# A minibinder against an OsmC family peroxiredoxin

The surface this binder covers is a stretch of β-sheet, where two valines lie among serines, threonines, asparagines and acidic residues, with a helix running alongside. It belongs to an OsmC family peroxiredoxin from Bacteroidota. The 72-residue minibinder lays its first two helices across it.

Target sequence: MKAKVTAKWQGDFKNGSGNFDAAHSAIGSSVFKHNKSEGENTATNPEELMAAAHAACYTMTLNYILTSKGIEAESLETSCTITATSFDITNSDLVLNAKISGLNEEEFLNYAEQAKAMCPVGKAYKLEVSLVATLN

Starting binder: DSRLVNTVSAIADNLYDILRRRGELSPDTIDRAERSFERMMDKQAKKYGASPDDIRRAQAIADRLFAALRAQ

Modelled complex:
Amino acid sequence: MKAKVTAKWQGDFKNGSGNFDAAHSAIGSSVFKHNKSEGENTATNPEELMAAAHAACYTMTLNYILTSKGIEAESLETSCTITATSFDITNSDLVLNAKISGLNEEEFLNYAEQAKAMCPVGKAYKLEVSLVATLN
Amino acid sequence: DSRLVNTVSAIADNLYDILRRRGELSPDTIDRAERSFERMMDKQAKKYGASPDDIRRAQAIADRLFAALRAQ
């Protein structure tokens, strides 16, 4: 499986911005920039894309594990925060809230930790990963 | 800044957001979330070599979070 995204940039680092060119992707022509404000919805940045990738990958990996055990979750919701310094991306901190009938907490927490360990995106990142998982 | 405090702060914000969005938050769910949060803090504090001051700051964040969740 391959995925391709082209990034194009206009202007200088501080005042410029970029956009993706990904004709066959939901990313489409989304804008990215250096000075994205927290909560801004007109542009993305590399840290946000990493957070989205990890949250999606974690959620899908957990669902794969549950499906392999014959378990269907009523809902799975994962948040991810990526933390960076000026020179390094250092943390990916995950929160999972799950609603799954008939699954005990011990089994749930084991599956949640397995998903953290198995997630391909998490394994590809060179950073620290943490997880809080709550069975609702 | 402390790596533990940053991790705990990020998780606390996200956990509050996720649990509050549901609107059907039982006392049992809050208790389970608190135990999971405490296990995460203990694990990460050891891994990061956190100081006693950082652990106290992280615990204060946890206390505020679960007080806010229970106040609903």
């Amino acid at each position: 499986m391959k995925a391709k995204v082209t990034a194009k940039w206009q202007g200088d680092f501080k005042n410029g911005s970029g956009n993706f060119d990904a004709a066959h992707s939901a990313i489409g022509s989304s804008v990215f920039k250096h000075n994205k404000s927290e909560g801004e919805n007109t542009a993305t940045n590399p840290e946000e894309l990493m957070a989205a990738a990890h949250a999606a990958c974690y959620t899908m990996t957990l669902n794969y594990i549950l499906t392999s055990k014959g378990i269907e979750a009523e809902s799975l919701e994962t948040s991810c925060t990526i933390t960076a310094t000026s020179f390094d991306i250092t943390n990916s901190d995950l929160v999972l809230n799950a609603k799954i009938s008939g699954l005990n907490e011990e089994e749930f927490l084991n599956y949640a930790e397995q998903a953290k360990a198995m997630c391909p995106v998490g394994k590809a990142y060179k950073l620290e990963v943490s997880l809080v998982a709550t069975l609702n | 800044d402390s790596r533990l405090v940053n991790t705990v702060s990020a998780i606390a914000d996200n956990l509050y957001d996720i649990l509050r969005r549901r609107g059907e938050l039982s006392p049992d769910t809050i208790d389970r979330a608190e135990r999971s949060f405490e296990r995460m803090m203990d694990k990460q504090a050891k891994k990061y070599g956190a100081s006693p001051d950082d652990i106290r700051r992280a615990q204060a964040i946890a206390d505020r979070l679960f007080a806010a969740l229970r106040a609903q």

All structures and binding outcomes here come from computation, not measurement. Each candidate carries one edit to the incumbent, the best design so far. Residues numbered above 72 always belong to the target.

## The central valines and the Glu77 side

The first candidate puts tyrosine in place of Phe37, on helix 2, and its computed affinity is on par with the starting design's. Phenylalanine only grazes the target's Val132, whereas tyrosine rests against it. The closer contact brings no evident benefit, so Phe37 stays.

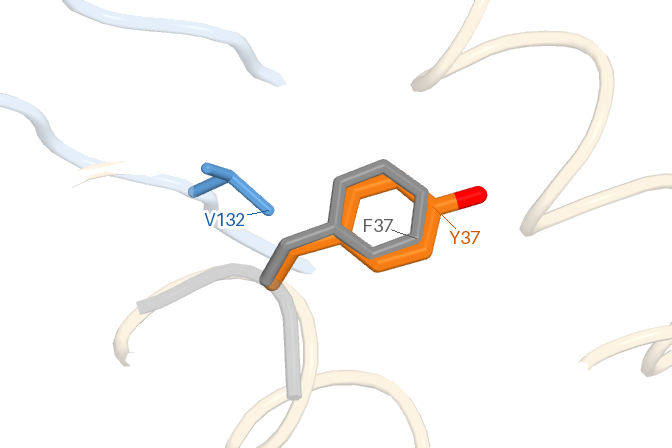
Tyrosine in place of Phe37 near the target's Val132, with the old side chain gray, the new one orange and the target blue. These views use one predicted model apiece and draw its polar contacts as dashes; the discussion ignores those that don't recur across predictions.

With arginine in place of Leu15, on helix 1, the binder is predicted to bind far more loosely. Leucine lies against the target's Val95 and Val132, while the arginine candidate cannot be placed reliably on the target. A long, charged side chain probably fits poorly over these nonpolar residues. Leucine is kept.

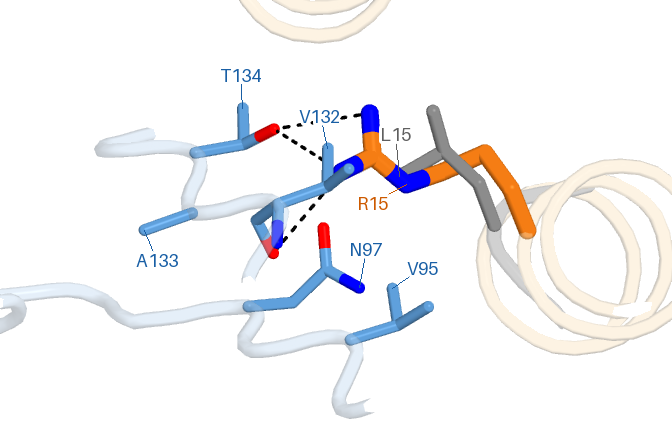
Arginine in place of Leu15, with the target's Val95, Asn97, Val132 and Thr134.

Per the model, asparagine in place of Arg22, on helix 1, probably boosts affinity. Arginine forms a hydrogen bond with the target's Ser75 and a salt bridge with Glu77. Asparagine trades these for a hydrogen bond to Glu77, and the binder's Ile18 leaves Val95. The contacts alone do not explain the gain, though a shorter side chain may cost less to hold still. This candidate becomes the incumbent.

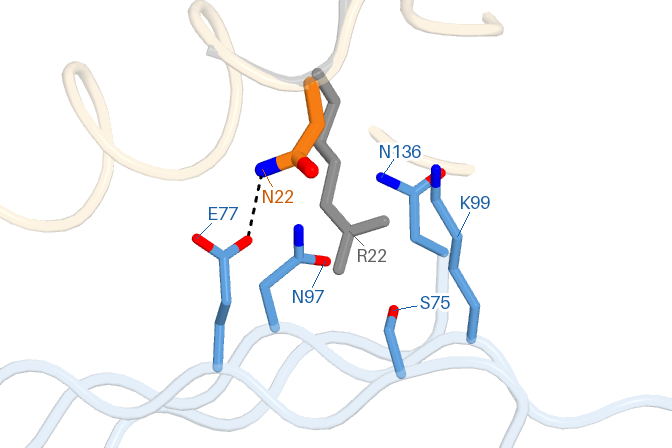
Asparagine in place of Arg22, with the target's Ser75, Glu77 and Asn97.

If glutamate goes in place of Ile11, on helix 1, the binder is expected to bind worse. Isoleucine touches the target's Asp93, Val95 and Val132. Glutamate gives up Val95 and gains hydrogen bonds to Ser130 and the Leu94 backbone, but brings its negative charge close to Asp93. That repulsion plausibly outweighs the new bonds, and the edit is dropped.

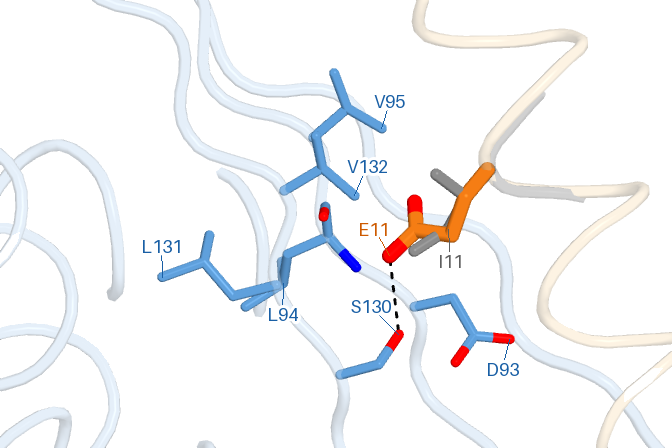
Glutamate in place of Ile11, with the target's Asp93, Leu94, Ser130 and Val132.

For asparagine in place of Ile11, predicted affinity is higher than the incumbent's. Asparagine keeps contact with both target valines and hydrogen-bonds to Ser130. Elsewhere on the binder, Thr7 gains a hydrogen bond to Asp93, Arg32 meets Leu135, and Phe37 settles against Val132. Glutamate also produces the Ser130 and Phe37 contacts, so the advantage may lie in making them without a charge beside Asp93. Asn11 joins Asn22 in the incumbent.

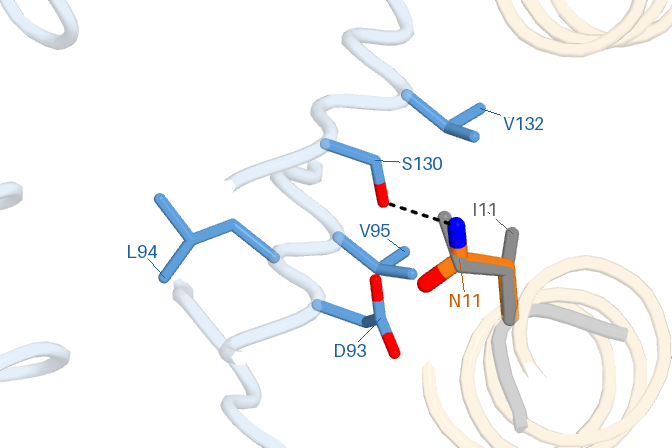
Asparagine in place of Ile11, with the target's Asp93, Val95, Ser130 and Val132.

## Thr81 and the surrounding glutamates

With glycine in place of Ala10, on helix 1, the modelled binder appears to hold just as tightly. Alanine's contact with the target's Thr81 disappears, as do the Thr7 hydrogen bond to Asp93 and the pairing of Lys47 with Glu128. The binder's Leu19 gains contact with Thr134, which may partly compensate. Ala10 remains.

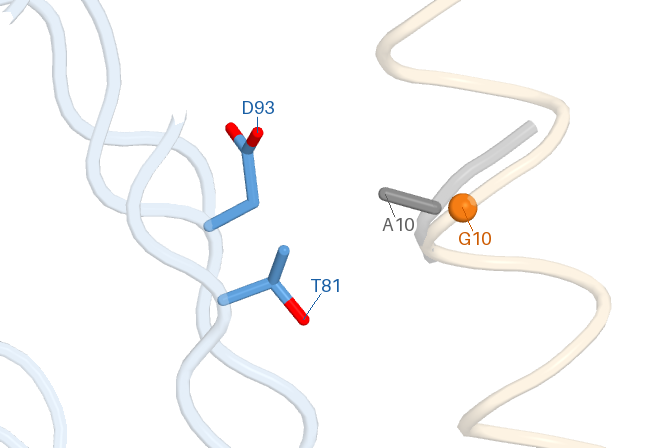
Glycine in place of Ala10, with the target's Thr81 and Asp93.

In silico, histidine in place of Arg21, on helix 1, leaves affinity about level. Arginine forms a salt bridge with the target's Glu77, which the shorter, mostly neutral histidine hardly reaches. The bridge seems to add little, as is common where water competes for both charges. The incumbent stands.

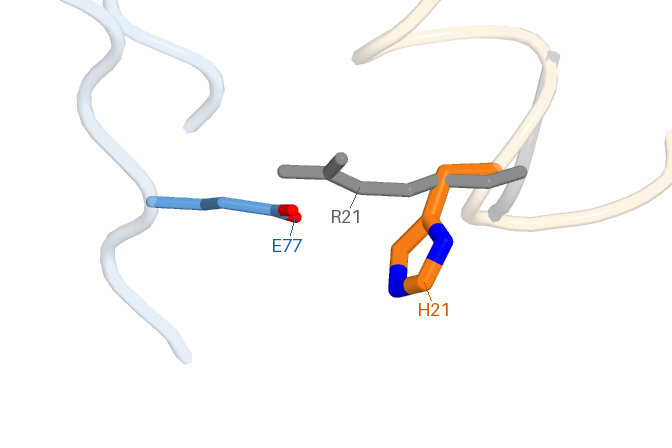
Histidine in place of Arg21, with the target's Glu77.

The candidate with glutamine in place of Lys43, on helix 2, is predicted to bind much like the incumbent. Lysine's salt bridge to Glu113, on the target's helix, gives way to a glancing contact. This charge pair also looks dispensable, but removing it gains nothing, so Lys43 stays.

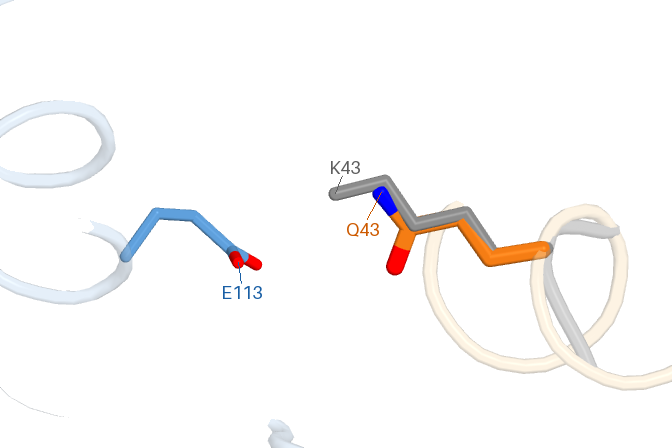
Glutamine in place of Lys43, with the target's Glu113.

According to the model, glutamine in place of Arg3, early in helix 1, probably makes little difference to affinity. Both side chains touch and hydrogen-bond to the target's Asn91, and only arginine reaches Glu128. An amide apparently does enough here, though the edit is not adopted.

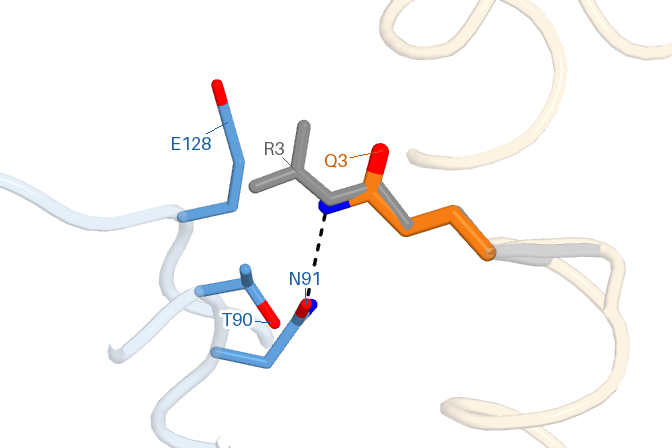
Glutamine in place of Arg3, with the target's Thr90, Asn91 and Glu128.

Put tyrosine in place of Ile18, on helix 1, and the binder is expected to bind worse. Either residue lies against the target's Glu77 and Asn97, but other binder residues suffer: Leu19 leaves Asn97, Asn22 loses its hydrogen bond to Glu77, and Thr29 loses its bond to Asn136. The bulky ring may nudge them out of position. Isoleucine is retained.

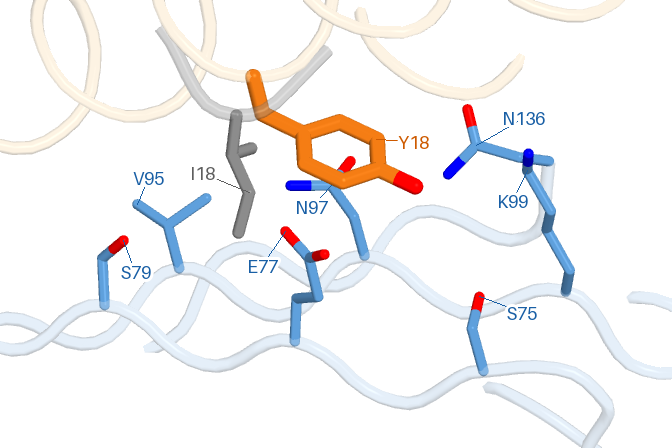
Tyrosine in place of Ile18, with the target's Glu77, Asn97 and Asn136.

For arginine in place of Lys47, on helix 2, computed affinity is similar to the incumbent's. Both lean on the target's Glu128 and form a salt bridge with it, so the two positive side chains seem interchangeable. Lys47 stays.

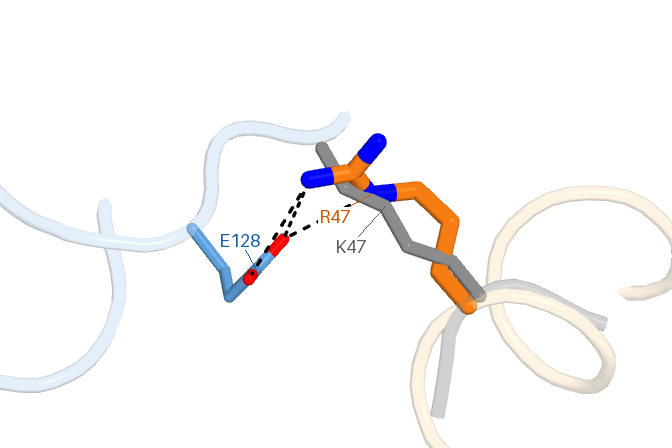
Arginine in place of Lys47, with the target's Glu128.

## The target's C-terminal strand and binder helices 2 and 3

With threonine in place of Ala33, on helix 2, the modelled binder appears to hold less tightly. Threonine keeps alanine's contact with the target's Thr134 and adds a hydrogen bond, while the binder's Leu19 reaches Thr134 and Arg32 gains a salt bridge to Glu105. However, Thr29 parts from Asn136, and Arg32 no longer rests on Leu135. The branched side chain may crowd a close approach, and it also suits a helix less well. The edit is set aside.

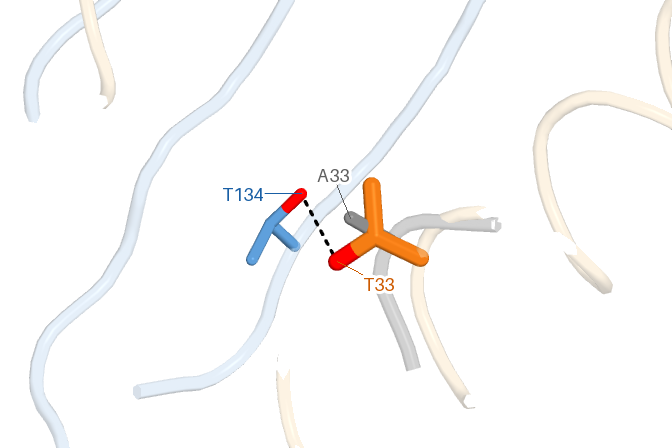
Threonine in place of Ala33, with the target's Thr134.

In silico, leucine in place of Ser36, on helix 2, sends affinity far below the incumbent's. Serine hydrogen-bonds to the backbone of the target's Ala133, whereas leucine yields no dependable bound arrangement. Its side chain cannot make that bond and is probably too large for the space. Ser36 is kept.

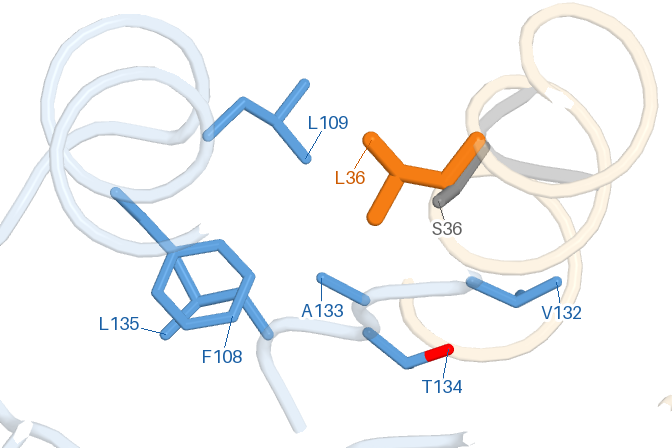
Leucine in place of Ser36, overlaid on the incumbent's pose, with the target's Phe108, Leu109, Ala133 and Leu135.

The candidate with arginine in place of Gln59, on helix 3, is predicted to bind about as well as the incumbent. Neither side chain makes lasting contact with the target, which fits the outcome, although the binder's Arg3 gains a salt bridge to Glu128. Gln59 remains.

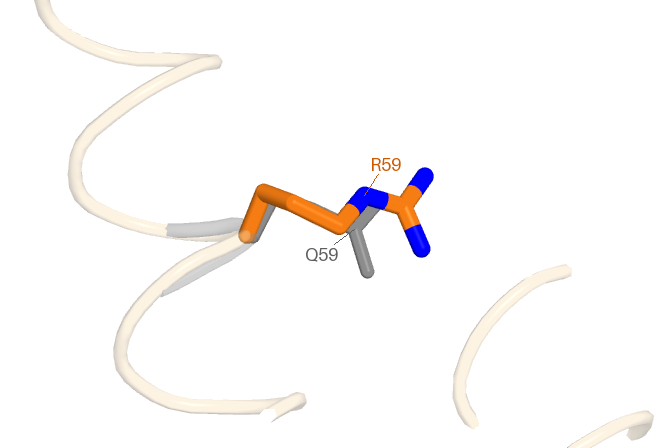
Arginine in place of Gln59, with no target residue near enough to draw.

Per the model, phenylalanine in place of Met40, on helix 2, probably lowers affinity. Methionine lies along the target's Leu131 and Val132. The ring meets Ser130 and Val132 instead, and the binder's Thr7 loses its hydrogen bond to Asn91 and its close fit against Asp93. A rigid ring may shift the helices where flexible methionine adapts. Methionine stays.

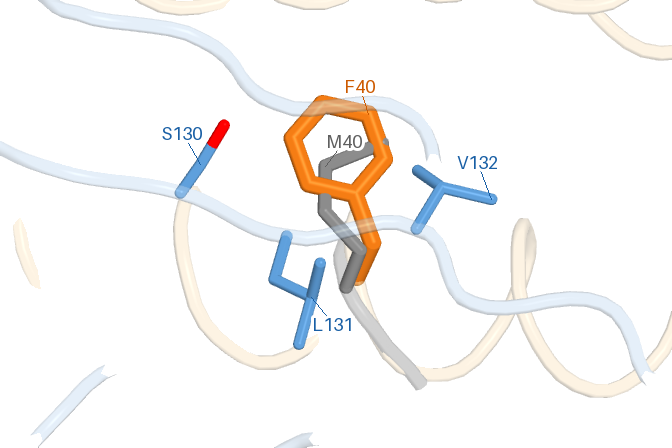
Phenylalanine in place of Met40, with the target's Ser130, Leu131 and Val132.

If glutamine goes in place of Ala33, the binder is expected to bind far worse. Contact with the target's Thr134 persists, but helix 1 changes its footing. Arg3 trades its hydrogen bond to Asn91 for a salt bridge to Glu128, Ile18 swaps Glu77 for Val95, and Leu19 leaves Asn97. Together with the threonine result, this suggests that extra bulk here disturbs how the binder sits. Alanine is retained.

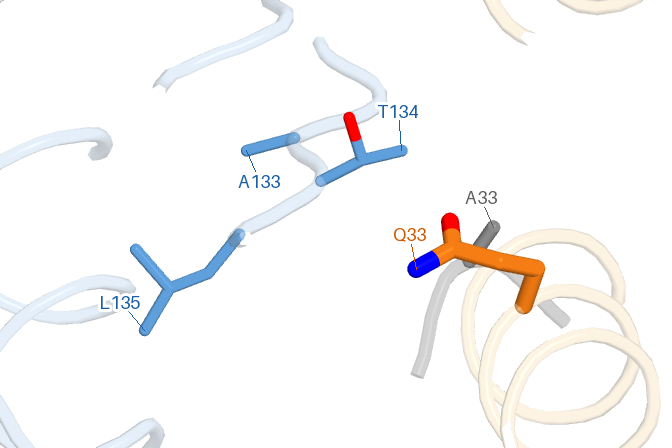
Glutamine in place of Ala33, with the target's Ala133, Thr134 and Leu135.

## The whole interface

The best design carries asparagine in place of both Ile11 and Arg22, and its predicted binding is far better than the starting design's.

Final binder: DSRLVNTVSANADNLYDILRRNGELSPDTIDRAERSFERMMDKQAKKYGASPDDIRRAQAIADRLFAALRAQ

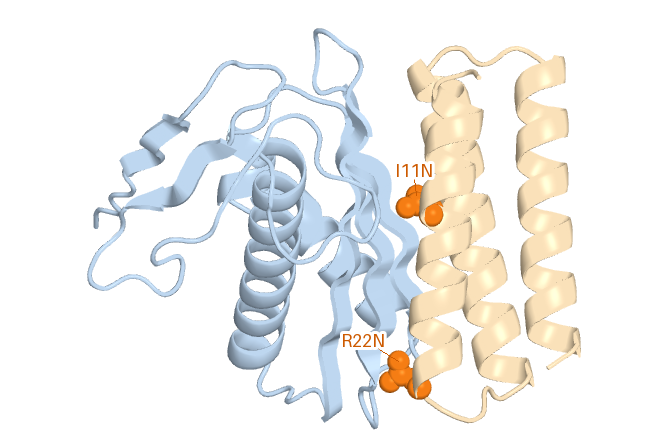
The final complex, with the target pale blue, the binder pale orange and the edited side chains, Asn11 and Asn22, as orange spheres.

On helix 1, the predictions favor nonpolar Leu15 over the target's valines, moderately sized Ile18, and neutral amides at positions 11 and 22 that hydrogen-bond to Ser130 and Glu77. On helix 2, they favor small side chains against the target's C-terminal strand, Ala33 at Thr134 and Ser36 at the Ala133 backbone, with flexible Met40 farther along. Binder positions 3, 21 and 43 each tolerate losing their charge, at least singly.

The predictions argue against arginine at position 15, a negative charge beside the target's Asp93, the aromatic rings tried at 18 and 40, and added bulk at 33 or 36.